Engineer: The target is a DUF6292 domain-containing protein from Pseudonocardiaceae.

Target sequence: MDADTTDDLSRGLAAYVHAVAKALDVPVEGTTCEVSDTATAYLALATRLANYPDHDLMLVWSEQHGWEAAVETEPGVVTEVIAYFGDEPLPEPGQVLAFVRAIVEGRHWGGSRPTFSTVDNRRELAARSSRYITGRDSDT

Starting binder sequence: SYIEIVRRILEKNDDPESEQYREMFDYYLSNLDSLSPEEARRFRFFLRALPGFFYMRFGESPEFREFLQ

Computed backbone of the complex, before any changes:
């Protein structure tokens, strides 16, 4: 894989994760992402689950598994994975909002943990995430 | 404290992607006694996200666990 694809994905992923955070009312300070030997991101959530009142809720994104939600005892220390988003690695920010709302309201968001191919997938991820780089108020 | 954990993470990581986080951290520390309520809220998010990412990524590393003690 080449440096242009990695750089493109780095920019696109950050912009995408920031768009997701905005939909969730999380400031960019609540996000961290990196594209290196793996592409991953962390997103802190403001809301806790009623049945885990002592644990913070967070989202994790990875190129292998997409979004998943988990409760943590300390930042990044997962106590329990609550749910996986499903068969889409880059859902629209509003779909991620719907996912989080379902979890917070105690509704089922079913599915096993997906595994996406990481062979040559970064070009597609970079292309799909690039729409978020413009910073425009896109309604789409 | 998470402030000390973040400082240690940023001191050990000199890659270009860490520069943006160092700039954020320096801003909040330089203005700690004058943060607005919204800025304080953003800082609390920052103090979760950076350690959270590093623990998620490197949490089984003995070197990283030593930093957390």
């Amino acid at each position: 894989m080449d440096a242009d694809t990695t750089d493109d994905l780095s920019r696109g992923l950050a912009a995408y994760v920031h768009a997701v955070a905005k939909a969730l009312d999380v400031p960019v300070e609540g996000t961290t992402c990196e594209v290196s030997d793996t592409a991953t991101a962390y997103l802190a959530l403001a809301t806790r689950l009623a049945n885990y009142p002592d644990h913070d809720l967070m989202l994790v994104w990875s190129e292998q598994h997409g979004w998943e939600a988990a409760v943590e005892t300390e930042p990044g220390v997962v106590t329990e994975v609550i749910a996986y988003f499903g068969d889409e690695p880059l859902p629209e920010p509003g779909q991620v909002l719907a996912f989080v709302r379902a979890i917070v309201e105690g509704r089922h968001w079913g599915g096993s943990r997906p595994t996406f191919s990481t062979v040559d997938n970064r070009r597609e991820l970079a292309a799909r995430s690039s729409r978020y780089i413009t910073g425009r108020d896109s309604d789409t | 404290s998470y402030i000390e954990i973040v400082r240690r993470i940023l001191e050990k990581n000199d890659d270009p992607e860490s520069e943006q986080y160092r700039e954020m951290f320096d801003y909040y520390l330089s203005n700690l006694d004058s943060l607005s309520p919204e800025e304080a809220r953003r800082f609390r998010f920052f103090l979760r996200a950076l350690p959270g990412f590093f623990y998620m990524r490197f949490g089984e590393s003995p070197e990283f666990r030593e930093f957390l003690q």

Structures and binding changes alike come from a computational model that scores predicted interfaces; nothing here is measured.

Engineer: Trial 1 takes the starting binder as the template and makes one mutation in helix 3, F45→Y. Would it disrupt binding to the target?

Analyst: No, predicted binding looks undisturbed, and the template stays as it is. F45 sits against the target's V26, P27, G30, A44 and A46. Y45 keeps all of these but A46 and adds E29. Tyrosine is still a large aromatic ring, which probably explains why so little changes.

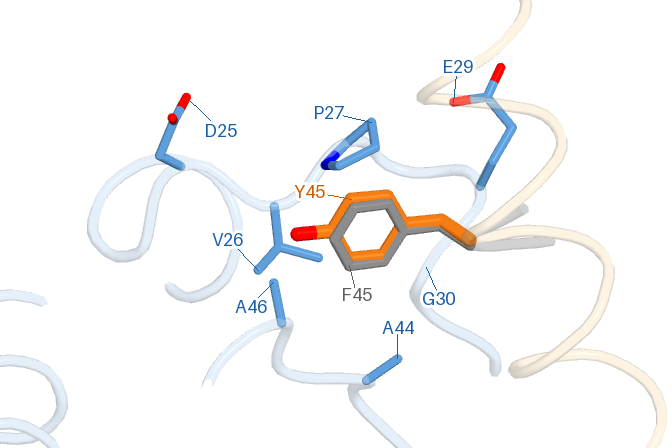
Close-up of F45→Y, with the old side chain in gray, the new one in orange and the target's D25, V26, P27, E29, G30, A44 and A46 in blue. Each close-up shows one of several predicted models, with close polar atoms joined by dashes; the text counts only contacts that most of the models share.

Engineer: Trial 2 is Y21→F, in helix 2. Is this variant worse at binding the target than the template?

Analyst: Yes, it is predicted to be worse, so Y21 stays. Y21 rests on the target's T32, and its side chain hydrogen-bonds to the backbone of C33. F21 holds no lasting contact. Phenylalanine lacks the hydroxyl, so the lost hydrogen bond is a likely cause. The binder's R57 now bonds to the C33 backbone instead, but that doesn't appear to make up the difference.

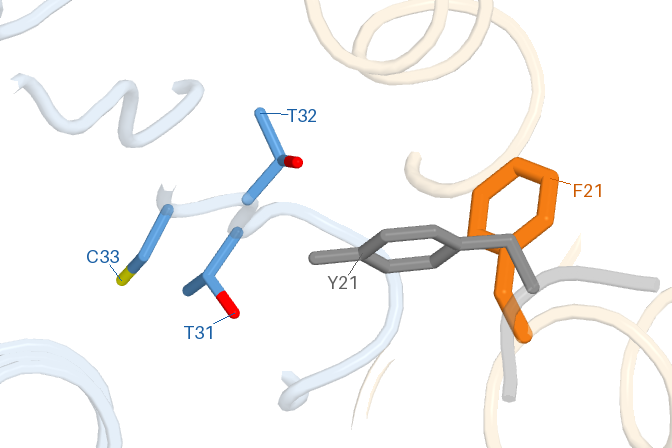
Close-up of Y21→F beside the target's T31, T32 and C33.

Engineer: Trial 3 combines Y2→M in helix 1 with R48→F, L50→T and F53→L in helix 3. Is binding to the target preserved?

Analyst: No, it is sharply reduced in the prediction, and the template is unchanged. The model finds no reliable placement for this variant, so only the old contacts can be read. R48 forms salt bridges with the target's D56 and E72 and hydrogen-bonds to the backbone of L45 and L57. F53 packs across T32, C33, E34, T40, A41 and Y42, Y2 covers P75, and L50 only grazes T32. Phenylalanine cannot replace arginine's charge, which may matter here, but four mutations came together and the blame can't be divided.

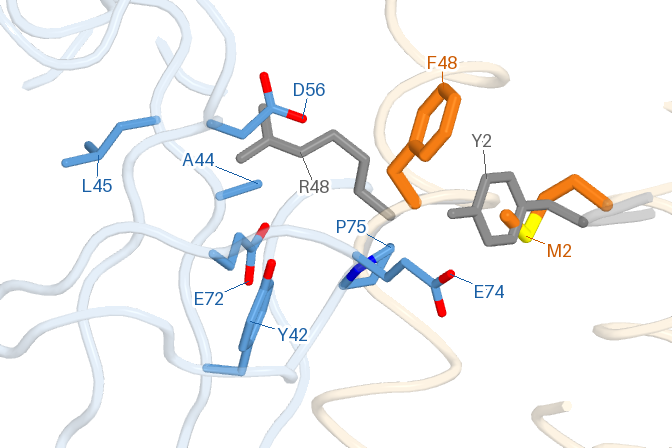
Close-up of R48→F and Y2→M, the variant laid onto the earlier design's pose, with the target's Y42, A44, L45, D56, E72, E74 and P75.

Engineer: Trial 4 combines Y2→R in helix 1, Y21→F in helix 2, and R42→K and P51→I in helix 3. Would this variant bind the target weaker than the template, or stronger?

Analyst: Stronger, most likely, and all four mutations carry forward into a new template. R2 gives up Y2's packing on the target's P75 for salt bridges with D56 and E72, a sensible match of opposite charges. F21 again has no steady contact. K42 still lies on P27 and E29 but loses R42's salt bridge with E29, and I51 makes only slight contact with P75 and G76. Y21→F looked unfavorable alone, so its partners presumably outweigh it, though the trial doesn't show which.

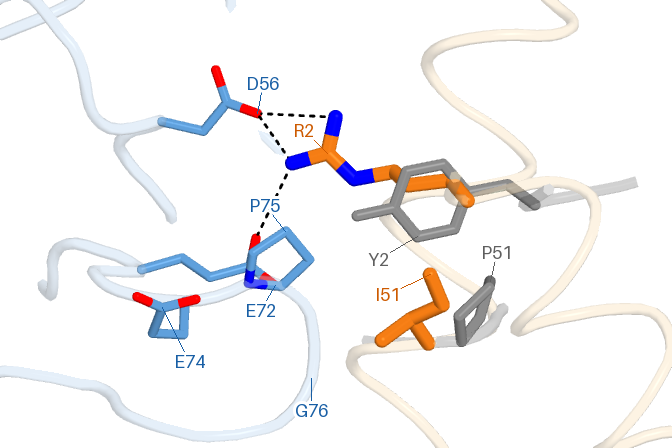
Close-up of Y2→R and P51→I with the target's D56, E72, E74, P75 and G76.

Engineer: Trial 5 is R48→Q, in helix 3. Would it disrupt binding to the target?

Analyst: Yes, the model expects severe disruption, and R48 stays. In the template, R48 packs on the target's A44 and D56, forms a salt bridge with D56, and hydrogen-bonds to the backbone of L45 and L57. Q48 keeps only the packing on A44. Glutamine is neutral, so it cannot pair with D56's negative charge, which probably accounts for much of the loss.

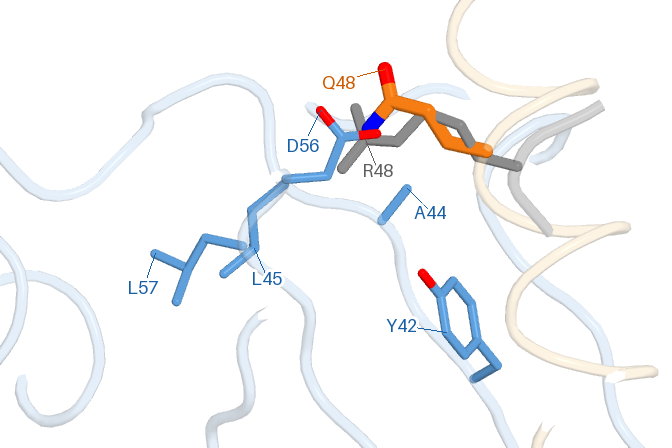
Close-up of R48→Q with the target's Y42, A44, L45, D56 and L57.

Engineer: Trial 6 is G52→Y, also in helix 3. Is this variant worse at binding the target than the template?

Analyst: No, the two are predicted to be roughly equivalent, and G52 stays. G52 only grazes the target's Y42, whereas Y52 packs on Y42, M58 and V60. Meanwhile the binder's M56 loses its packing on A41 and Y42. The new contacts may simply offset the lost ones.

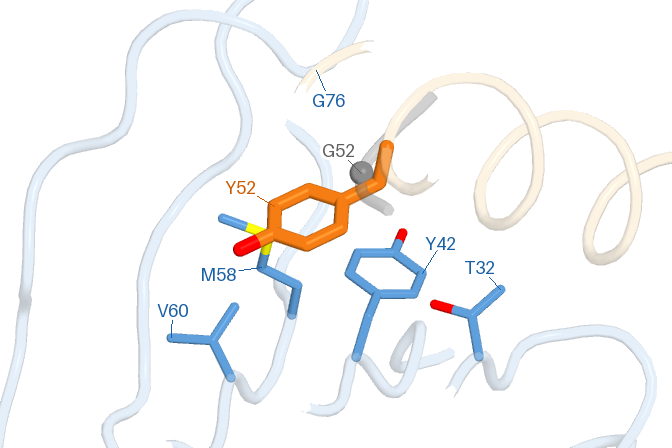
Close-up of G52→Y with the target's T32, Y42, M58, V60 and G76.

Engineer: Trial 7 is F21→M, in helix 2. Is binding to the target preserved?

Analyst: Yes, essentially preserved by the model's estimate, with F21 kept in the template. Neither side chain holds a steady contact with the target in this comparison. Swapping one hydrophobic residue for another with little at stake would plausibly change little.

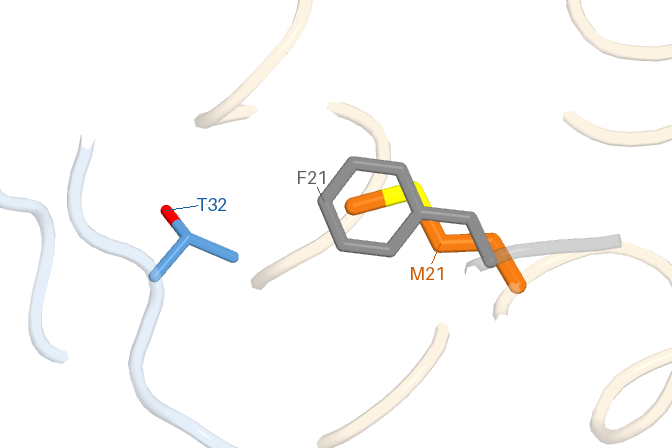
Close-up of F21→M beside the target's T32.

Engineer: Trial 8 returns to helix 3 with G52→T. Would this variant bind the target weaker than the template, or stronger?

Analyst: Probably neither; the prediction puts them about level, and G52 remains. T52 packs on the target's Y42, which G52 only grazes. In exchange, the binder's M56 loses A41 and Y42, and A49 loses T31. As with tyrosine here, gains and losses may roughly cancel.

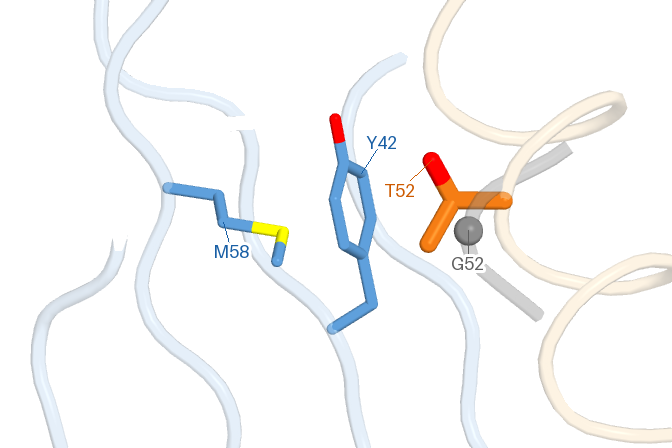
Close-up of G52→T with the target's Y42 and M58.

Engineer: Trial 9 combines Y28→N in helix 2 with A49→Y, F53→Y and R57→T in helix 3. Would these disrupt binding to the target?

Analyst: Yes, heavily, according to the prediction, and none is kept. The variant gets no trustworthy pose, so its new contacts are unknown. In the template, A49 fits against the target's G30, T31 and Y42, and its backbone hydrogen-bonds to T32. F53 packs on T32, C33 and E34, R57 forms a salt bridge with E34, and Y28 makes only marginal contact with E29. Tyrosine is far bulkier than alanine and may not fit at 49, but the trial can't separate that from the other three mutations.

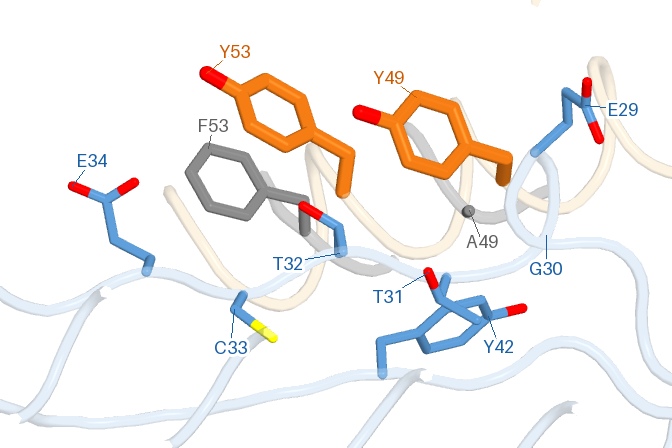
Close-up of A49→Y and F53→Y with the target's E29, G30, T31, T32, C33, E34 and Y42.

Engineer: Trial 10 combines Y28→F in helix 2 with F45→L, F46→G and G52→P in helix 3. Is this variant worse at binding the target than the template?

Analyst: Yes, it is predicted to be much worse, and the template stands. Again the model cannot place the variant with confidence. The largest contact at risk is F45, which packs on the target's V26, P27, G30, A44 and A46; Y28 and F46 lie only lightly against E29, and G52 against Y42. Proline tends to break helices, so G52→P is one suspect, but not an isolated one.

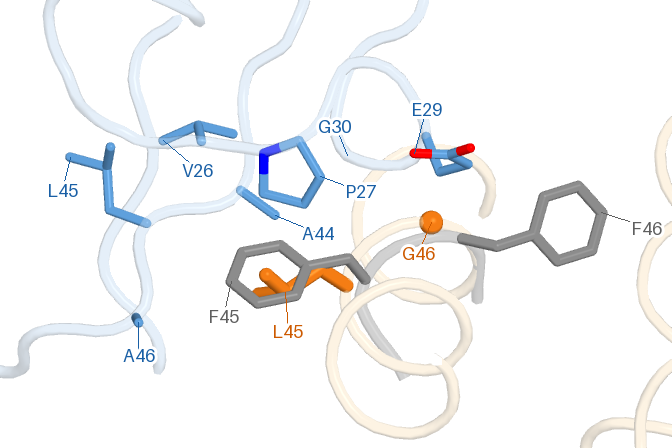
Close-up of F45→L and F46→G with the target's V26, P27, E29, G30, A44, L45 and A46.

Engineer: Trial 11 is R2→Y in helix 1, restoring the starting residue at that position. Is binding to the target preserved?

Analyst: Yes, essentially preserved in the model, and R2 stays in the template. R2's salt bridges with the target's D56 and E72 disappear, while Y2 packs on P75. The binder's R48 also picks up a salt bridge with E72 and packing on P75. R48's positive charge may be covering for the one lost at position 2.

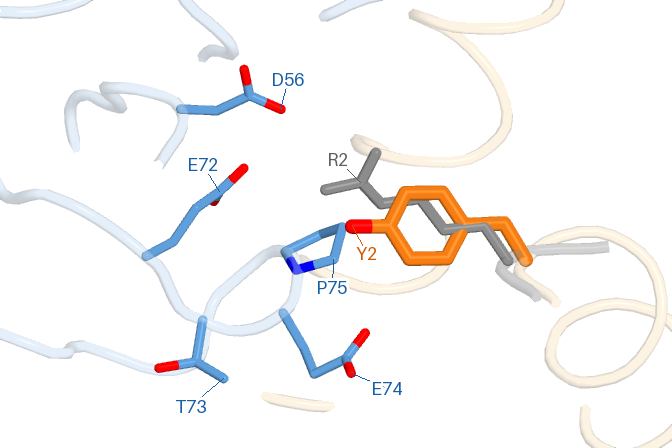
Close-up of R2→Y with the target's D56, E72, T73, E74 and P75.

Engineer: Trial 12 is R48→H, in helix 3. Would this variant bind the target weaker than the template, or stronger?

Analyst: Weaker, most likely, and by a wide margin; R48 stays. H48 still packs on the target's A44 and D56, and it gains packing and a hydrogen bond with Y42. But the salt bridge with D56 and the hydrogen bonds to the backbone of L45 and L57 are gone. Histidine is shorter than arginine and usually uncharged near neutral pH, so it is probably a poor substitute.

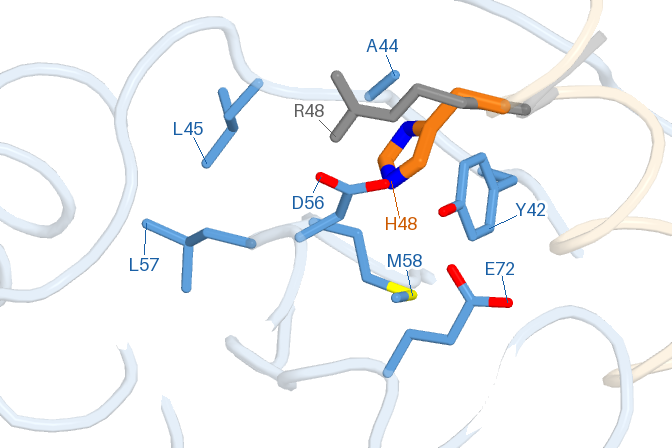
Close-up of R48→H with the target's Y42, A44, L45, D56, L57, M58 and E72.

Engineer: Trial 13 combines R2→W in helix 1, F45→N and Y55→V in helix 3, and R65→I in helix 4. Would these disrupt binding to the target?

Analyst: Yes, the predicted disruption is large, and nothing carries forward. No dependable pose emerges. The template has R2 paired with the target's D56 and E72, and F45 packed on V26, P27, G30, A44 and A46. Y55 packs on G76, V77 and T79 and hydrogen-bonds to the V77 backbone, while R65 lies loosely near V77 and V78. Asparagine is small and polar, a doubtful match for F45's mostly hydrophobic surroundings, though the other mutations could contribute as much.

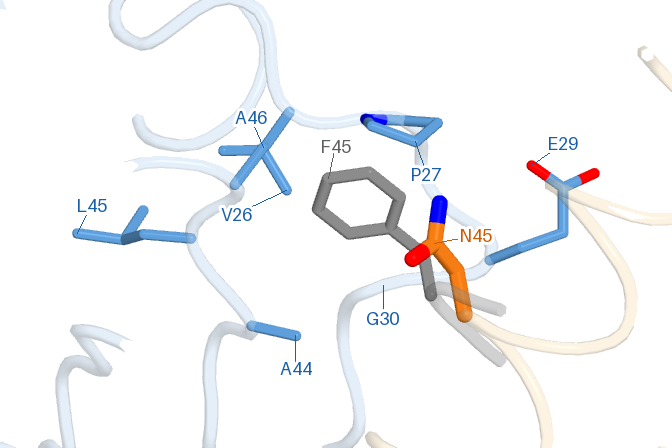
Close-up of F45→N with the target's V26, P27, E29, G30, A44, L45 and A46.

Engineer: Trial 14 combines F45→L in helix 3 with F64→L, R65→F and L68→E in helix 4. Is this variant worse at binding the target than the template?

Analyst: Yes, much worse by prediction, so the template is unchanged. This time the contacts can be read. L45 keeps the target's P27 and A44 but loses V26, G30 and A46. L68 had packed on G76, and E68 touches nothing steadily; nor do L64 and F65. Leucine is smaller than phenylalanine, which fits the thinner packing at 45, but the helix 4 mutations are tangled up in the result.

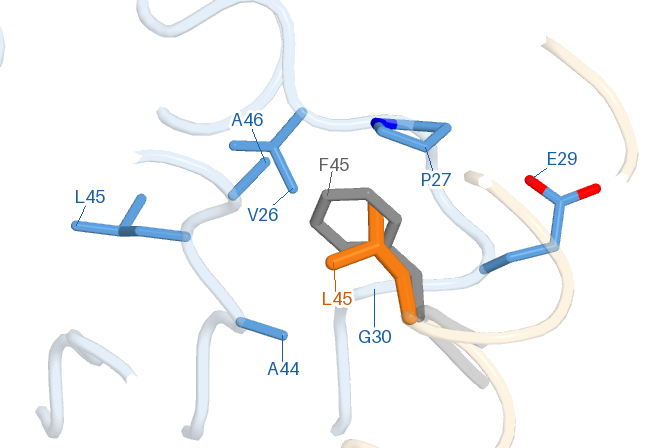
Close-up of F45→L with the target's V26, P27, E29, G30, A44, L45 and A46.

Engineer: Trial 15 combines K42→Q, F45→M and I51→L in helix 3 with F64→L in helix 4. Is binding to the target preserved?

Analyst: No, it is reduced in the prediction, and all four are dropped. M45, like leucine before it, packs only on the target's P27 and A44. Q42 keeps E29 but loses P27, L51 packs on P75 more firmly than I51 did, and L64 loses F64's light touch on G76. Methionine lacks phenylalanine's broad ring, a possible reason for the lost contacts at 45, but no single mutation can be held responsible.

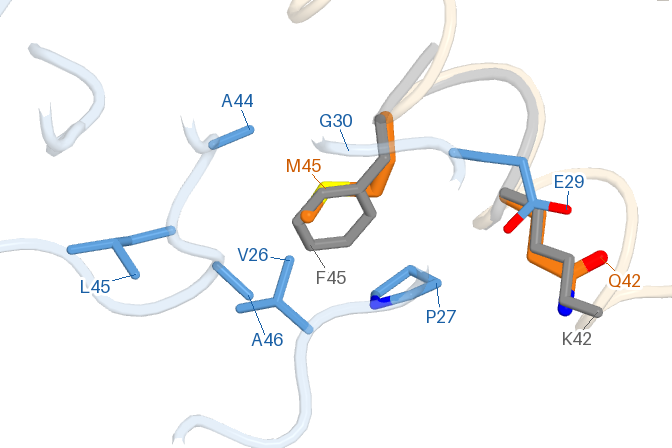
Close-up of F45→M and K42→Q with the target's V26, P27, E29, G30, A44, L45 and A46.

Engineer: Trial 16 is S61→T, in the loop between helices 3 and 4. Would this variant bind the target weaker than the template, or stronger?

Analyst: Stronger, most likely, and T61 joins the template. Neither S61 nor T61 steadily touches the target, and no other contact changes are seen. The contacts therefore don't explain this predicted gain.

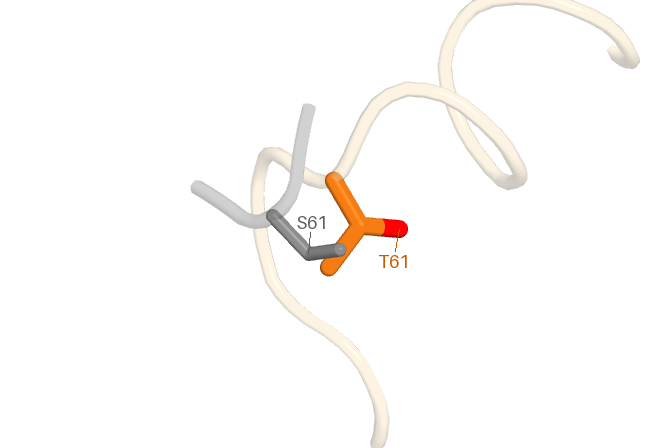
Close-up of S61→T, where no target residue is close enough to be drawn.

Engineer: Trial 17 combines E17→Q and F21→V in helix 2 with A49→L and Y55→E in helix 3. Would these disrupt binding to the target?

Analyst: Yes, the model predicts a large loss, and the template stays put. It offers no confident placement for the variant. In the template, E17 sits near the target's E34, a like charge; F21 packs on T32; A49 packs on G30, T31 and Y42, with its backbone bonded to T32; and Y55 packs on G76 and V77. Leucine's extra bulk at 49 is a plausible problem. Whether E17→Q eases the repulsion by itself remains untested.

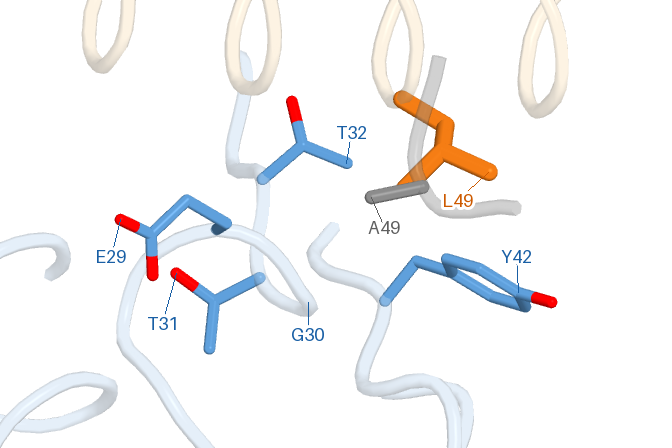
Close-up of A49→L with the target's E29, G30, T31, T32 and Y42.

Engineer: Trial 18 is M56→L, in helix 3. Is this variant worse at binding the target than the template?

Analyst: No, it is predicted to be better, and L56 enters the template. M56 packs on the target's A41, Y42 and V60; L56 keeps all three and adds T40. Leucine is similarly hydrophobic, so it suits this patch, and the extra contact may help. Contacts also shift elsewhere: the binder's F64 now packs on G76, while R41 loses its hydrogen bond to the D25 backbone.

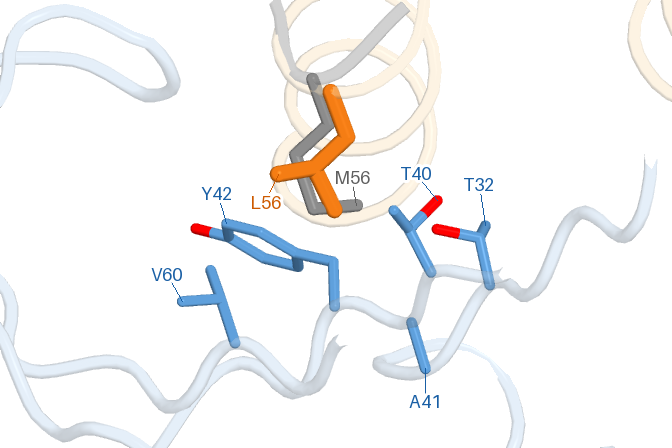
Close-up of M56→L with the target's T32, T40, A41, Y42 and V60.

Engineer: That was the last trial. Which design stands as the best?

Analyst: The template after M56→L. It carries Y2→R, Y21→F, R42→K, P51→I, M56→L and S61→T, and is predicted to bind far better than the start.

Final binder sequence: SRIEIVRRILEKNDDPESEQFREMFDYYLSNLDSLSPEEARKFRFFLRALIGFFYLRFGETPEFREFLQ

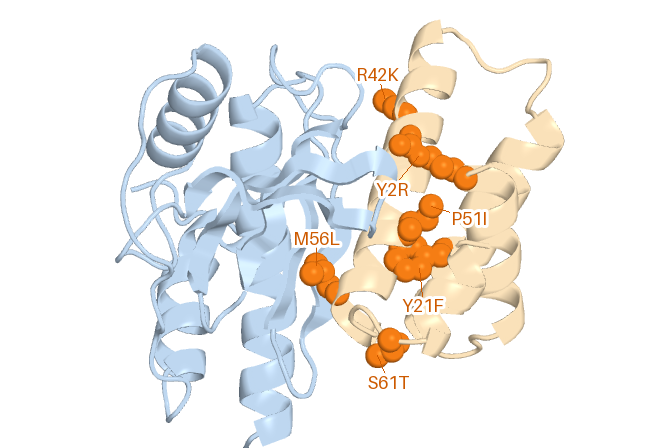
The whole final complex, with the target in pale blue, the binder in pale orange, and the side chains that differ from the start as orange spheres.

Engineer: What does this target want from a binder?

Analyst: The predictions favor a helix 3 that carries most of the interface. Their clearest demand is arginine at 48, reaching the target's D56 and the backbone of L45 and L57. Glutamine and histidine each fail there alone, so avoid giving up that charge and reach.

Position 45 favors a large aromatic against V26, P27, G30 and A44. Phenylalanine and tyrosine look equivalent, while leucine, methionine and asparagine appear only in losing combinations. Position 56 favors a hydrophobic side chain over T40, A41, Y42 and V60, with leucine ahead of methionine.

Other lessons are less certain. A49 sits close to G30 and T31, so a small residue seems wise, but larger ones were tried only in groups. The same doubt covers keeping F53 on T32 and C33, Y55 near G76, and R57 opposite E34.

Some positions are forgiving. Arginine and tyrosine look equal at 2, as do phenylalanine and methionine at 21 in the later template, and 52 accepts glycine, threonine or tyrosine. Proline at 52 is a risk, though unproven alone. With E34, D56 and E72 all acidic, positive charge nearby is the safer choice. And T61 is a reminder that a predicted gain can come without any visible contact.